Biochemist: A phenylalanine on one of the target's strands catches my eye, with a helical minibinder lying across it. The target is the bacterial DNA-binding protein HU.

Target sequence: MANKQDLIAEVAAKTGLTKKDSEKAVNAFGEVVTEFLAKGEKVQLIGFGTFETRERAAREGRNPQTGEAIKIAATVVPAFKAGKALKDAVK

Starting binder: SEEEERIFREVEAMLFIALAALSGDEKGKEAFRALKRASADDDDDDDTIYLDDEFMEVFERLS

The predicted pose of the binder on its target:
């Protein structure tokens, strides 16, 4: 599986940027997506997918320390919804 | 903030897996399927991957 350095090298190869500038771009992209998600805003990358926040329903889990059933309250979590190209690629 | 740093790591991990899968890397495709399966629980959102503690646990196990 590719790691962050492999991704950066591939970006540099595709863009003609240096690895240093490519690393800055990759990091900035993640930071910007994170900032929008922290505000509750979607980031739609048409053809790739959408980063969004979703309300996840209350559910029961278990306390891993005691094994007792616990309530896990409804919460808002980041989510990624894959676009068609990605879904097709992993078939 | 600590919440933003956690979200950043989750977003970064999701991006790496999505890009690996799109590039045809078989391990990336398997990782994507595993993460989707872990998120497919009581909803019918089979296209949605929740970026939470379980996501990171699965990602770290696969990486």
């Amino acid at each position: 599986m590719a790691n962050k350095q492999d991704l950066i090298a591939e970006v540099a190869a595709k863009t003609g940027l240096t690895k240093k500038d490519s690393e800055k771009a990759v990091n900035a992209f993640g930071e910007v997506v994170t900032e929008f998600l922290a505000k509750g805003e979607k980031v739609q990358l048409i053809g790739f997918g959408t980063f969004e926040t979703r309300e996840r329903a209350a559910r029961e889990g278990r306390n891993p320390q005691t094994g007792e059933a616990i309530k896990i309250a409804a919460t808002v979590v980041p989510a990624f919804k894959a676009g068609k190209a990605l879904k097709d690629a992993v078939k | 903030s600590e919440e933003e740093e956690r979200i950043f790591r989750e977003v970064e991990a999701m991006l790496f897996i999505a890009l690996a899968a799109l590039s045809g890397d078989e391990k990336g495709k398997e990782a994507f399927r595993a993460l989707k399966r872990a998120s497919a629980d009581d909803d019918d959102d089979d296209d949605t991957i929740y970026l939470d503690d379980e996501f990171m646990e699965v990602f770290e196990r696969l990486s």

Structural biologist: That is HU's Phe48, part of a nonpolar patch under the binder's first helix. Every structure and binding change here comes from a computational prediction, not from observation.

Biochemist: What is your verdict on E4R/F16L?

Structural biologist: Favourable; predicted binding rises, and this becomes the baseline. Both sit in the first helix. Arg4 rests against HU's Thr34 and Ala38, which glutamate only grazed. Leu16 keeps phenylalanine's contacts with HU's Lys4 and Leu7 and adds Asn3. Longer reach or a neater fit could each contribute.

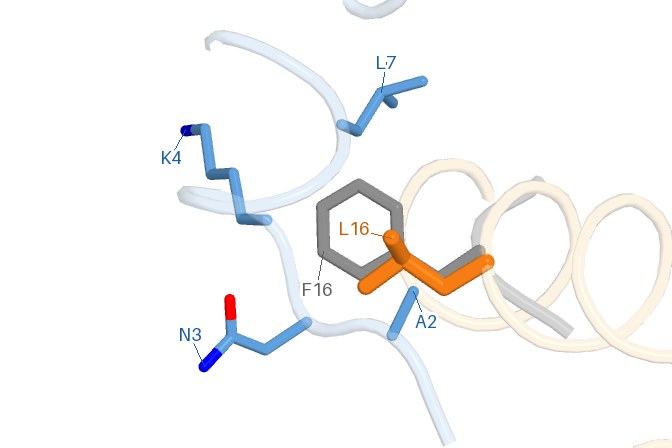
F16L beside HU's Asn3, Lys4 and Leu7, with the old side chain gray, the new orange and target residues blue. Each close-up shows one of several predicted models, with close polar atoms joined by dashes; the text follows the consensus of the predictions, so the two can differ.

Biochemist: Your call on G28L/L51V: keep, cut or indifferent?

Structural biologist: Cut; predicted binding worsens sharply, with no reliable pose. Gly28, in the second helix, skimmed HU's Met1. Loop residue Leu51 lay against HU's Phe51, Pro78 and Ala79, with a backbone hydrogen bond to Pro78. Valine may be too short there, or leucine too bulky at 28.

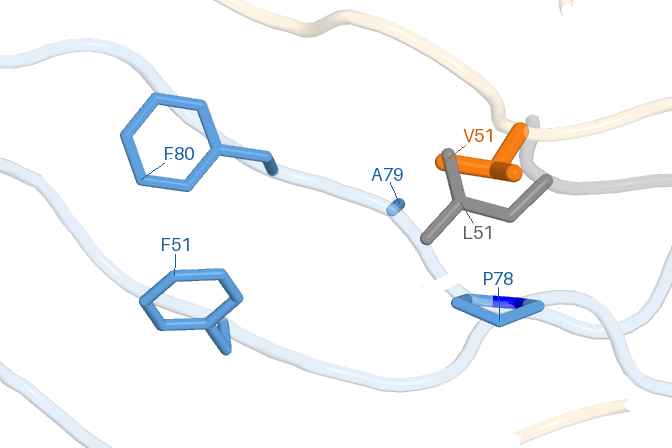
L51V with HU's Phe51, Pro78 and Ala79.

Biochemist: Do we lose affinity with R4Q/L51K?

Structural biologist: Yes, predicted affinity falls steeply, again without a trustworthy pose. Lysine would put a charge into Leu51's nonpolar niche, while glutamine may lose Arg4's hold on HU's Thr34 and Ala38. I suspect position 51, though neither design isolates it.

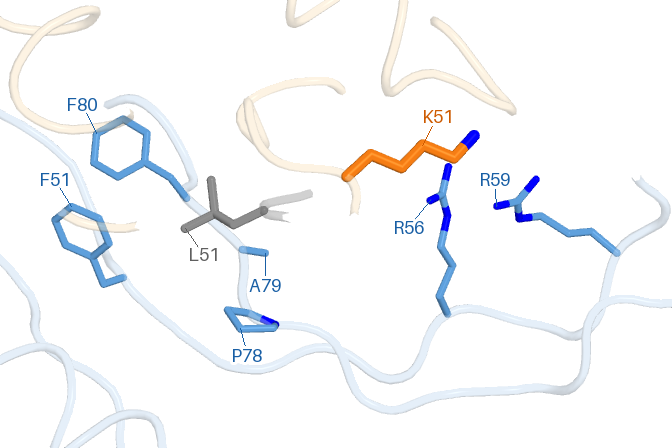
L51K laid onto the earlier design's pose, near HU's Phe51, Pro78 and Ala79.

Biochemist: Does D47Q make the binder less sticky?

Structural biologist: No, it is predicted to be about equally sticky, so the baseline stays. Loop residue Asp47 touched HU's Lys81, formed a salt bridge with Lys87 and bonded to Ala82's backbone. Glutamine makes no lasting contact, but the binder's Asp42 now meets HU's Arg56. Perhaps this acidic loop has interchangeable ways to engage basic residues.

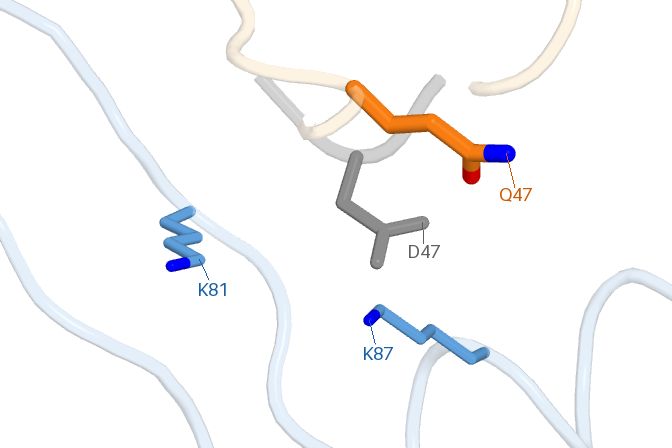
D47Q near HU's Lys81 and Lys87.

Biochemist: How do you judge I17V?

Structural biologist: Favourable; computed binding goes up, and we carry it forward. In the first helix, valine settles against HU's Met1, which isoleucine hardly reached. The smaller side chain may let that terminus approach, although the binder's Asp25 and Lys29 lose hydrogen bonds to the backbones of HU's Met1 and Ala89.

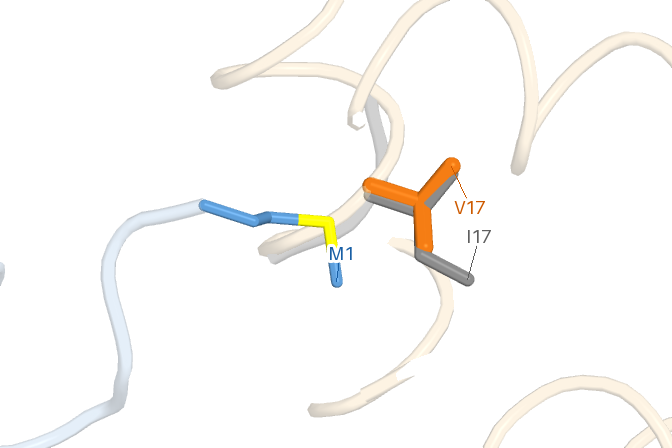
I17V beside HU's Met1.

Biochemist: Keep or cut F8W/L19S/R33M?

Structural biologist: Cut; predicted binding worsens. In the first helix, Trp8 adds HU's Asn27 to Gly30 and Glu31, but Ser19 all but loses leucine's contacts with HU's Leu7 and Phe48. In the second, Met33 still touches HU's Val90 without arginine's hydrogen bond to its backbone. A small hydroxyl facing a greasy patch is a plausible culprit.

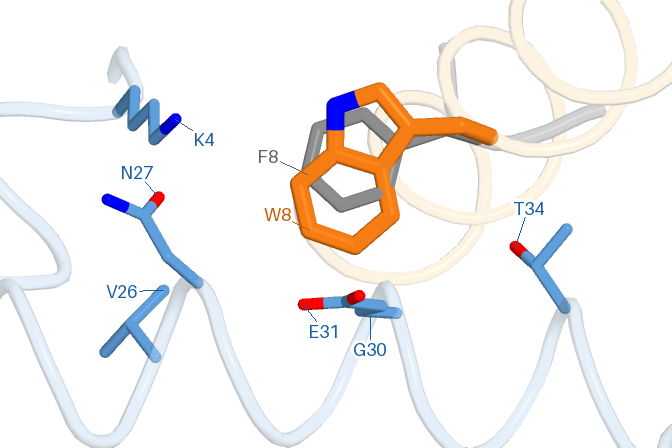
F8W with HU's Asn27, Gly30 and Glu31.

Biochemist: Does F32L/D45S cost affinity?

Structural biologist: Yes, modelled affinity falls. Phe32, in the second helix, covered HU's Ala82, Leu86 and Val90; leucine misses Ala82. In the loop, serine gives up Asp45's salt bridge to HU's Arg54. Either loss could matter.

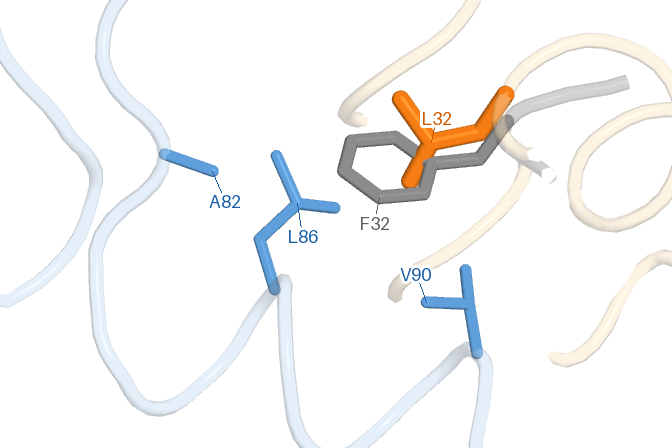
F32L with HU's Ala82, Leu86 and Val90.

Biochemist: Is the L16F/F32K/D41P variant less sticky?

Structural biologist: Yes, far less in the prediction, and no convincing pose emerges. Lysine brings charge to Phe32's hydrophobic site. Proline removes Asp41's salt bridge with HU's Arg56 and could distort the second helix. Position 16 also regains its ring beside HU's first helix, so blame is hard to assign.

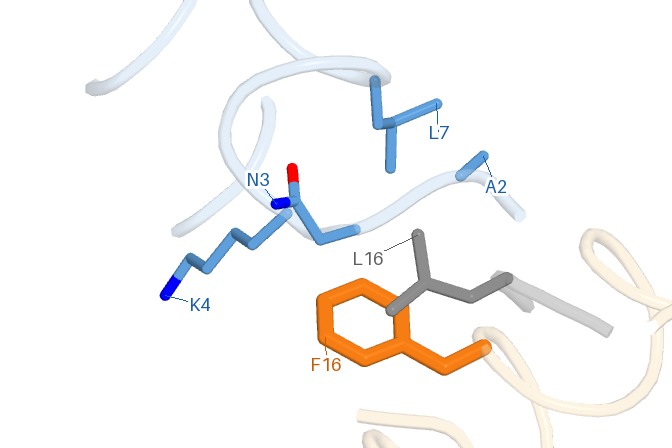
L16F near HU's Asn3, Lys4 and Leu7.

Biochemist: And your verdict on K36L?

Structural biologist: Favourable; predicted binding increases, making this the baseline. Neither side chain at this second-helix position steadily touches HU. The binder's Phe32 gains HU's Phe80, while its Leu19 loses Phe48. Leucine may help organize the binder near Phe32, but the contacts don't settle it.

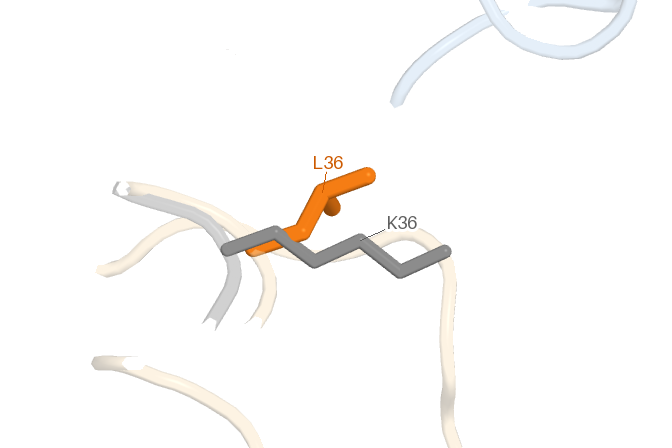
K36L, with no target residue close enough to draw.

Biochemist: What is the call on I7F/E10Q/L16F?

Structural biologist: Cut; computed binding is much worse. Along the first helix, Phe7 keeps HU's Leu37 and Pro78 but loses Thr34, Gln10 draws closer to Pro78, and Phe16 loses HU's Asn3. The binder's Glu12, Val17 and Ala18 also shed packing contacts, suggesting that the added rings shift the helix.

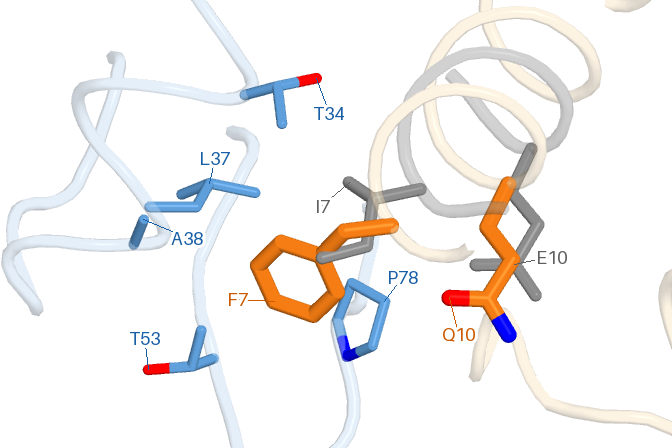
I7F and E10Q near HU's Thr34, Leu37 and Pro78.

Biochemist: If we make L15M/L16M/L22A, do we lose affinity?

Structural biologist: Yes, it is expected to drop. Met16 keeps leucine's partners. Met15 retains HU's Phe29 but loses Phe48, and Ala22 is too short for Leu22's contacts with HU's Phe48, Ala85 and Leu86. The first helix probably covers this patch less well, even though the binder's Leu19 returns to Phe48.

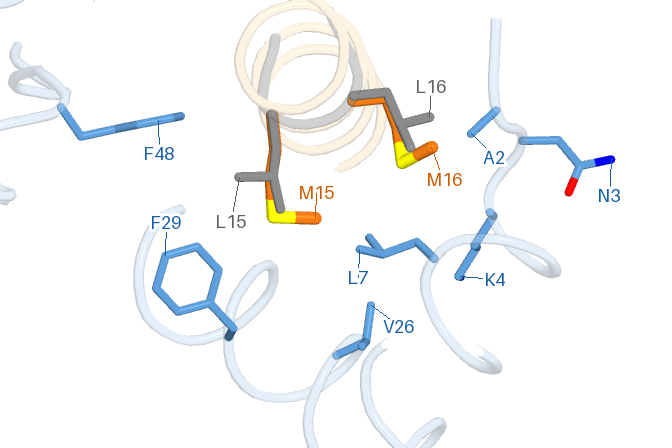
L15M and L16M with HU's Lys4, Leu7, Phe29 and Phe48.

Biochemist: Does F32M make it less sticky?

Structural biologist: Yes, less sticky by prediction. Methionine keeps HU's Leu86 and Val90 but loses Phe80 and Ala82. With only one substitution, the comparison is clean: the broad ring seems to fill this site better than a flexible chain.

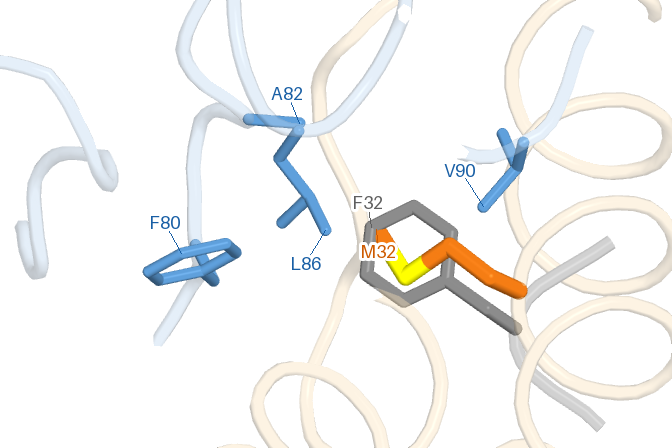
F32M with HU's Phe80, Ala82, Leu86 and Val90.

Biochemist: How would you rate I7T/F8Q/Y50L?

Structural biologist: Favourable; modelled binding goes up, and all three join the baseline. Thr7 keeps HU's Thr34 but releases Leu37 and Pro78. Gln8 lies on HU's Gly30 and Glu31, as phenylalanine did. On the binder's strand, Leu50 keeps tyrosine's contact with HU's Arg54 and loses Val77. Fewer contacts don't explain a gain, though polar side chains may suit the edge near Glu31 and Thr34.

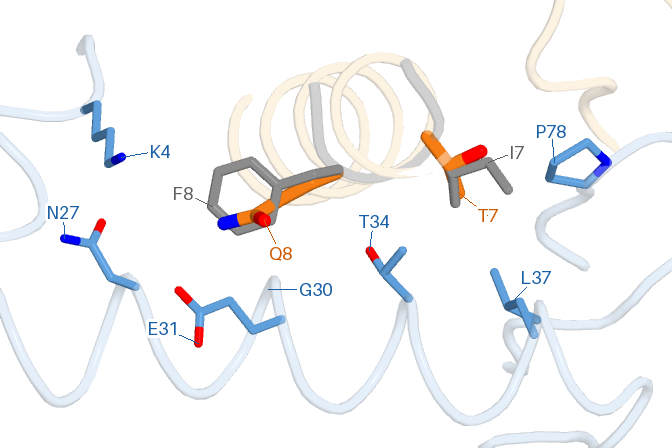
I7T and F8Q near HU's Gly30, Glu31 and Thr34.

Biochemist: Keep, cut or indifferent on A20I/R33K/D52N?

Structural biologist: Cut; predicted binding deteriorates greatly. Ile20, in the first helix, adds HU's Ala2 to Met1. Lys33 preserves arginine's interactions with HU's Val90, and loop residue Asn52 loses aspartate's faint contact with HU's Arg56 and Val77. Elsewhere, the binder's Val17 leaves Met1 and its Phe32 leaves Phe80. Crowding at 20 is possible, but these shifts hardly explain so large a drop.

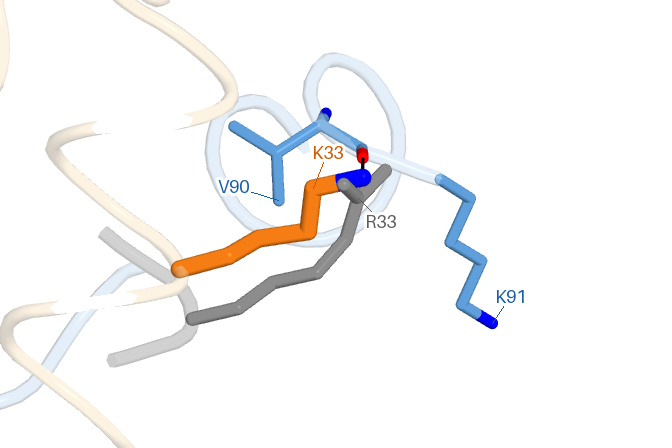
R33K beside HU's Val90 and Lys91.

Biochemist: Do we give up affinity with F32I/D45L?

Structural biologist: No, computed affinity is roughly kept, and the baseline stands. Ile32 loses HU's Phe80 and Ala82, and Leu45 loses the bridge to Arg54. However, the binder's Asp44 now bonds with HU's Arg54 and its Asp46 pairs with Lys81. The loop may be compensating, so the ring at 32 is not indispensable in every context.

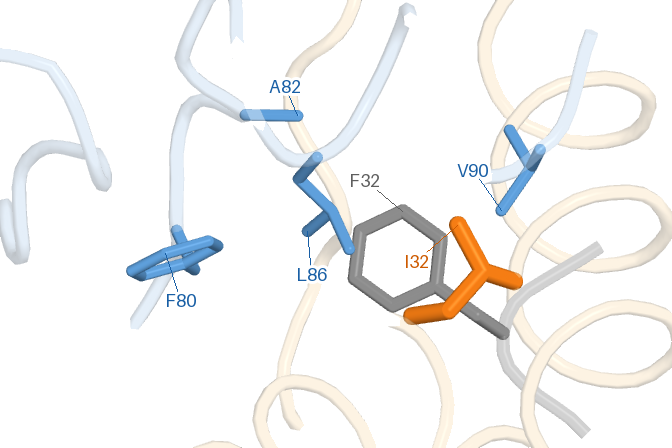
F32I with HU's Phe80, Ala82, Leu86 and Val90.

Biochemist: Does stickiness fall with T48V?

Structural biologist: No, the prediction is about level, so we retain threonine. On the strand, valine loses the hydrogen bond to HU's Arg54 but still rests against it and adds Lys81. Their similar branched shape may count for more than the hydroxyl.

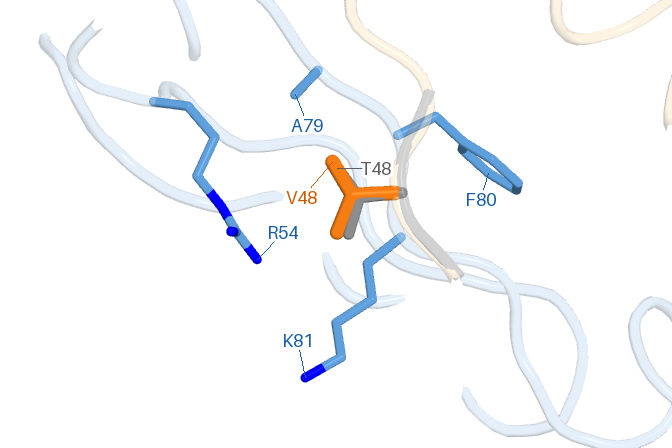
T48V with HU's Arg54 and Lys81.

Biochemist: What verdict would you give R4E/L16R?

Structural biologist: Unfavourable; predicted binding goes down heavily. Glu4 keeps HU's Thr34 but loses Ala38. Arg16 bonds to the backbone of HU's Ala2, yet abandons Leu7 and brings positive charge near Lys4, where repulsion could contribute.

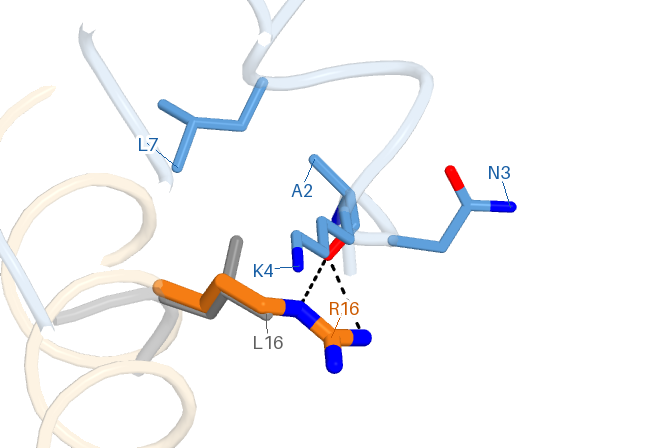
L16R with HU's Ala2, Asn3, Lys4 and Leu7.

Biochemist: Which design is best overall?

Structural biologist: The one carrying E4R/I7T/F8Q/F16L/I17V/K36L/Y50L. It has a confidently modelled interface and is predicted to bind far better than the start.

Its sequence: SEERERTQREVEAMLLVALAALSGDEKGKEAFRALLRASADDDDDDDTILLDDEFMEVFERLS

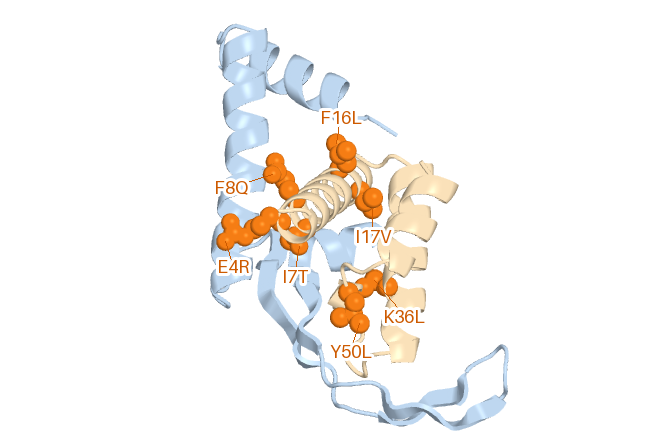
The final complex, with HU pale blue, the binder pale orange and side chains that differ from the start as orange spheres.

Biochemist: So what does HU want from a binder?

Structural biologist: The predictions favor a nonpolar helical face: binder Val11, Met14, Leu15, Ala18, Leu19 and Leu22 over HU's Leu7, Phe29, Phe48, Phe51, Phe80 and Leu86. Phenylalanine is the best-supported choice at binder position 32, and leucine at 51, beside the strand where Ile49 pairs with the backbone of HU's Phe80.

Near HU's N-terminus, they favor modest hydrophobic side chains, the binder's Leu16, Val17 and Ala20, with Glu12 bridging HU's Lys4. Arginine at binder position 4, polar residues at 7 and 8, and leucine at 50 appear helpful, though only assessed in combination. Leu36 helps without steady contact. The acidic loop complements HU's Arg54 and Lys87, with some freedom over which aspartate pairs up.

They argue against positive charge at binder positions 16, 32 or 51, shrinking 19, 22 or 51, and extra bulk at 7, 16 or 20, although those warnings rest on designs with several substitutions at once.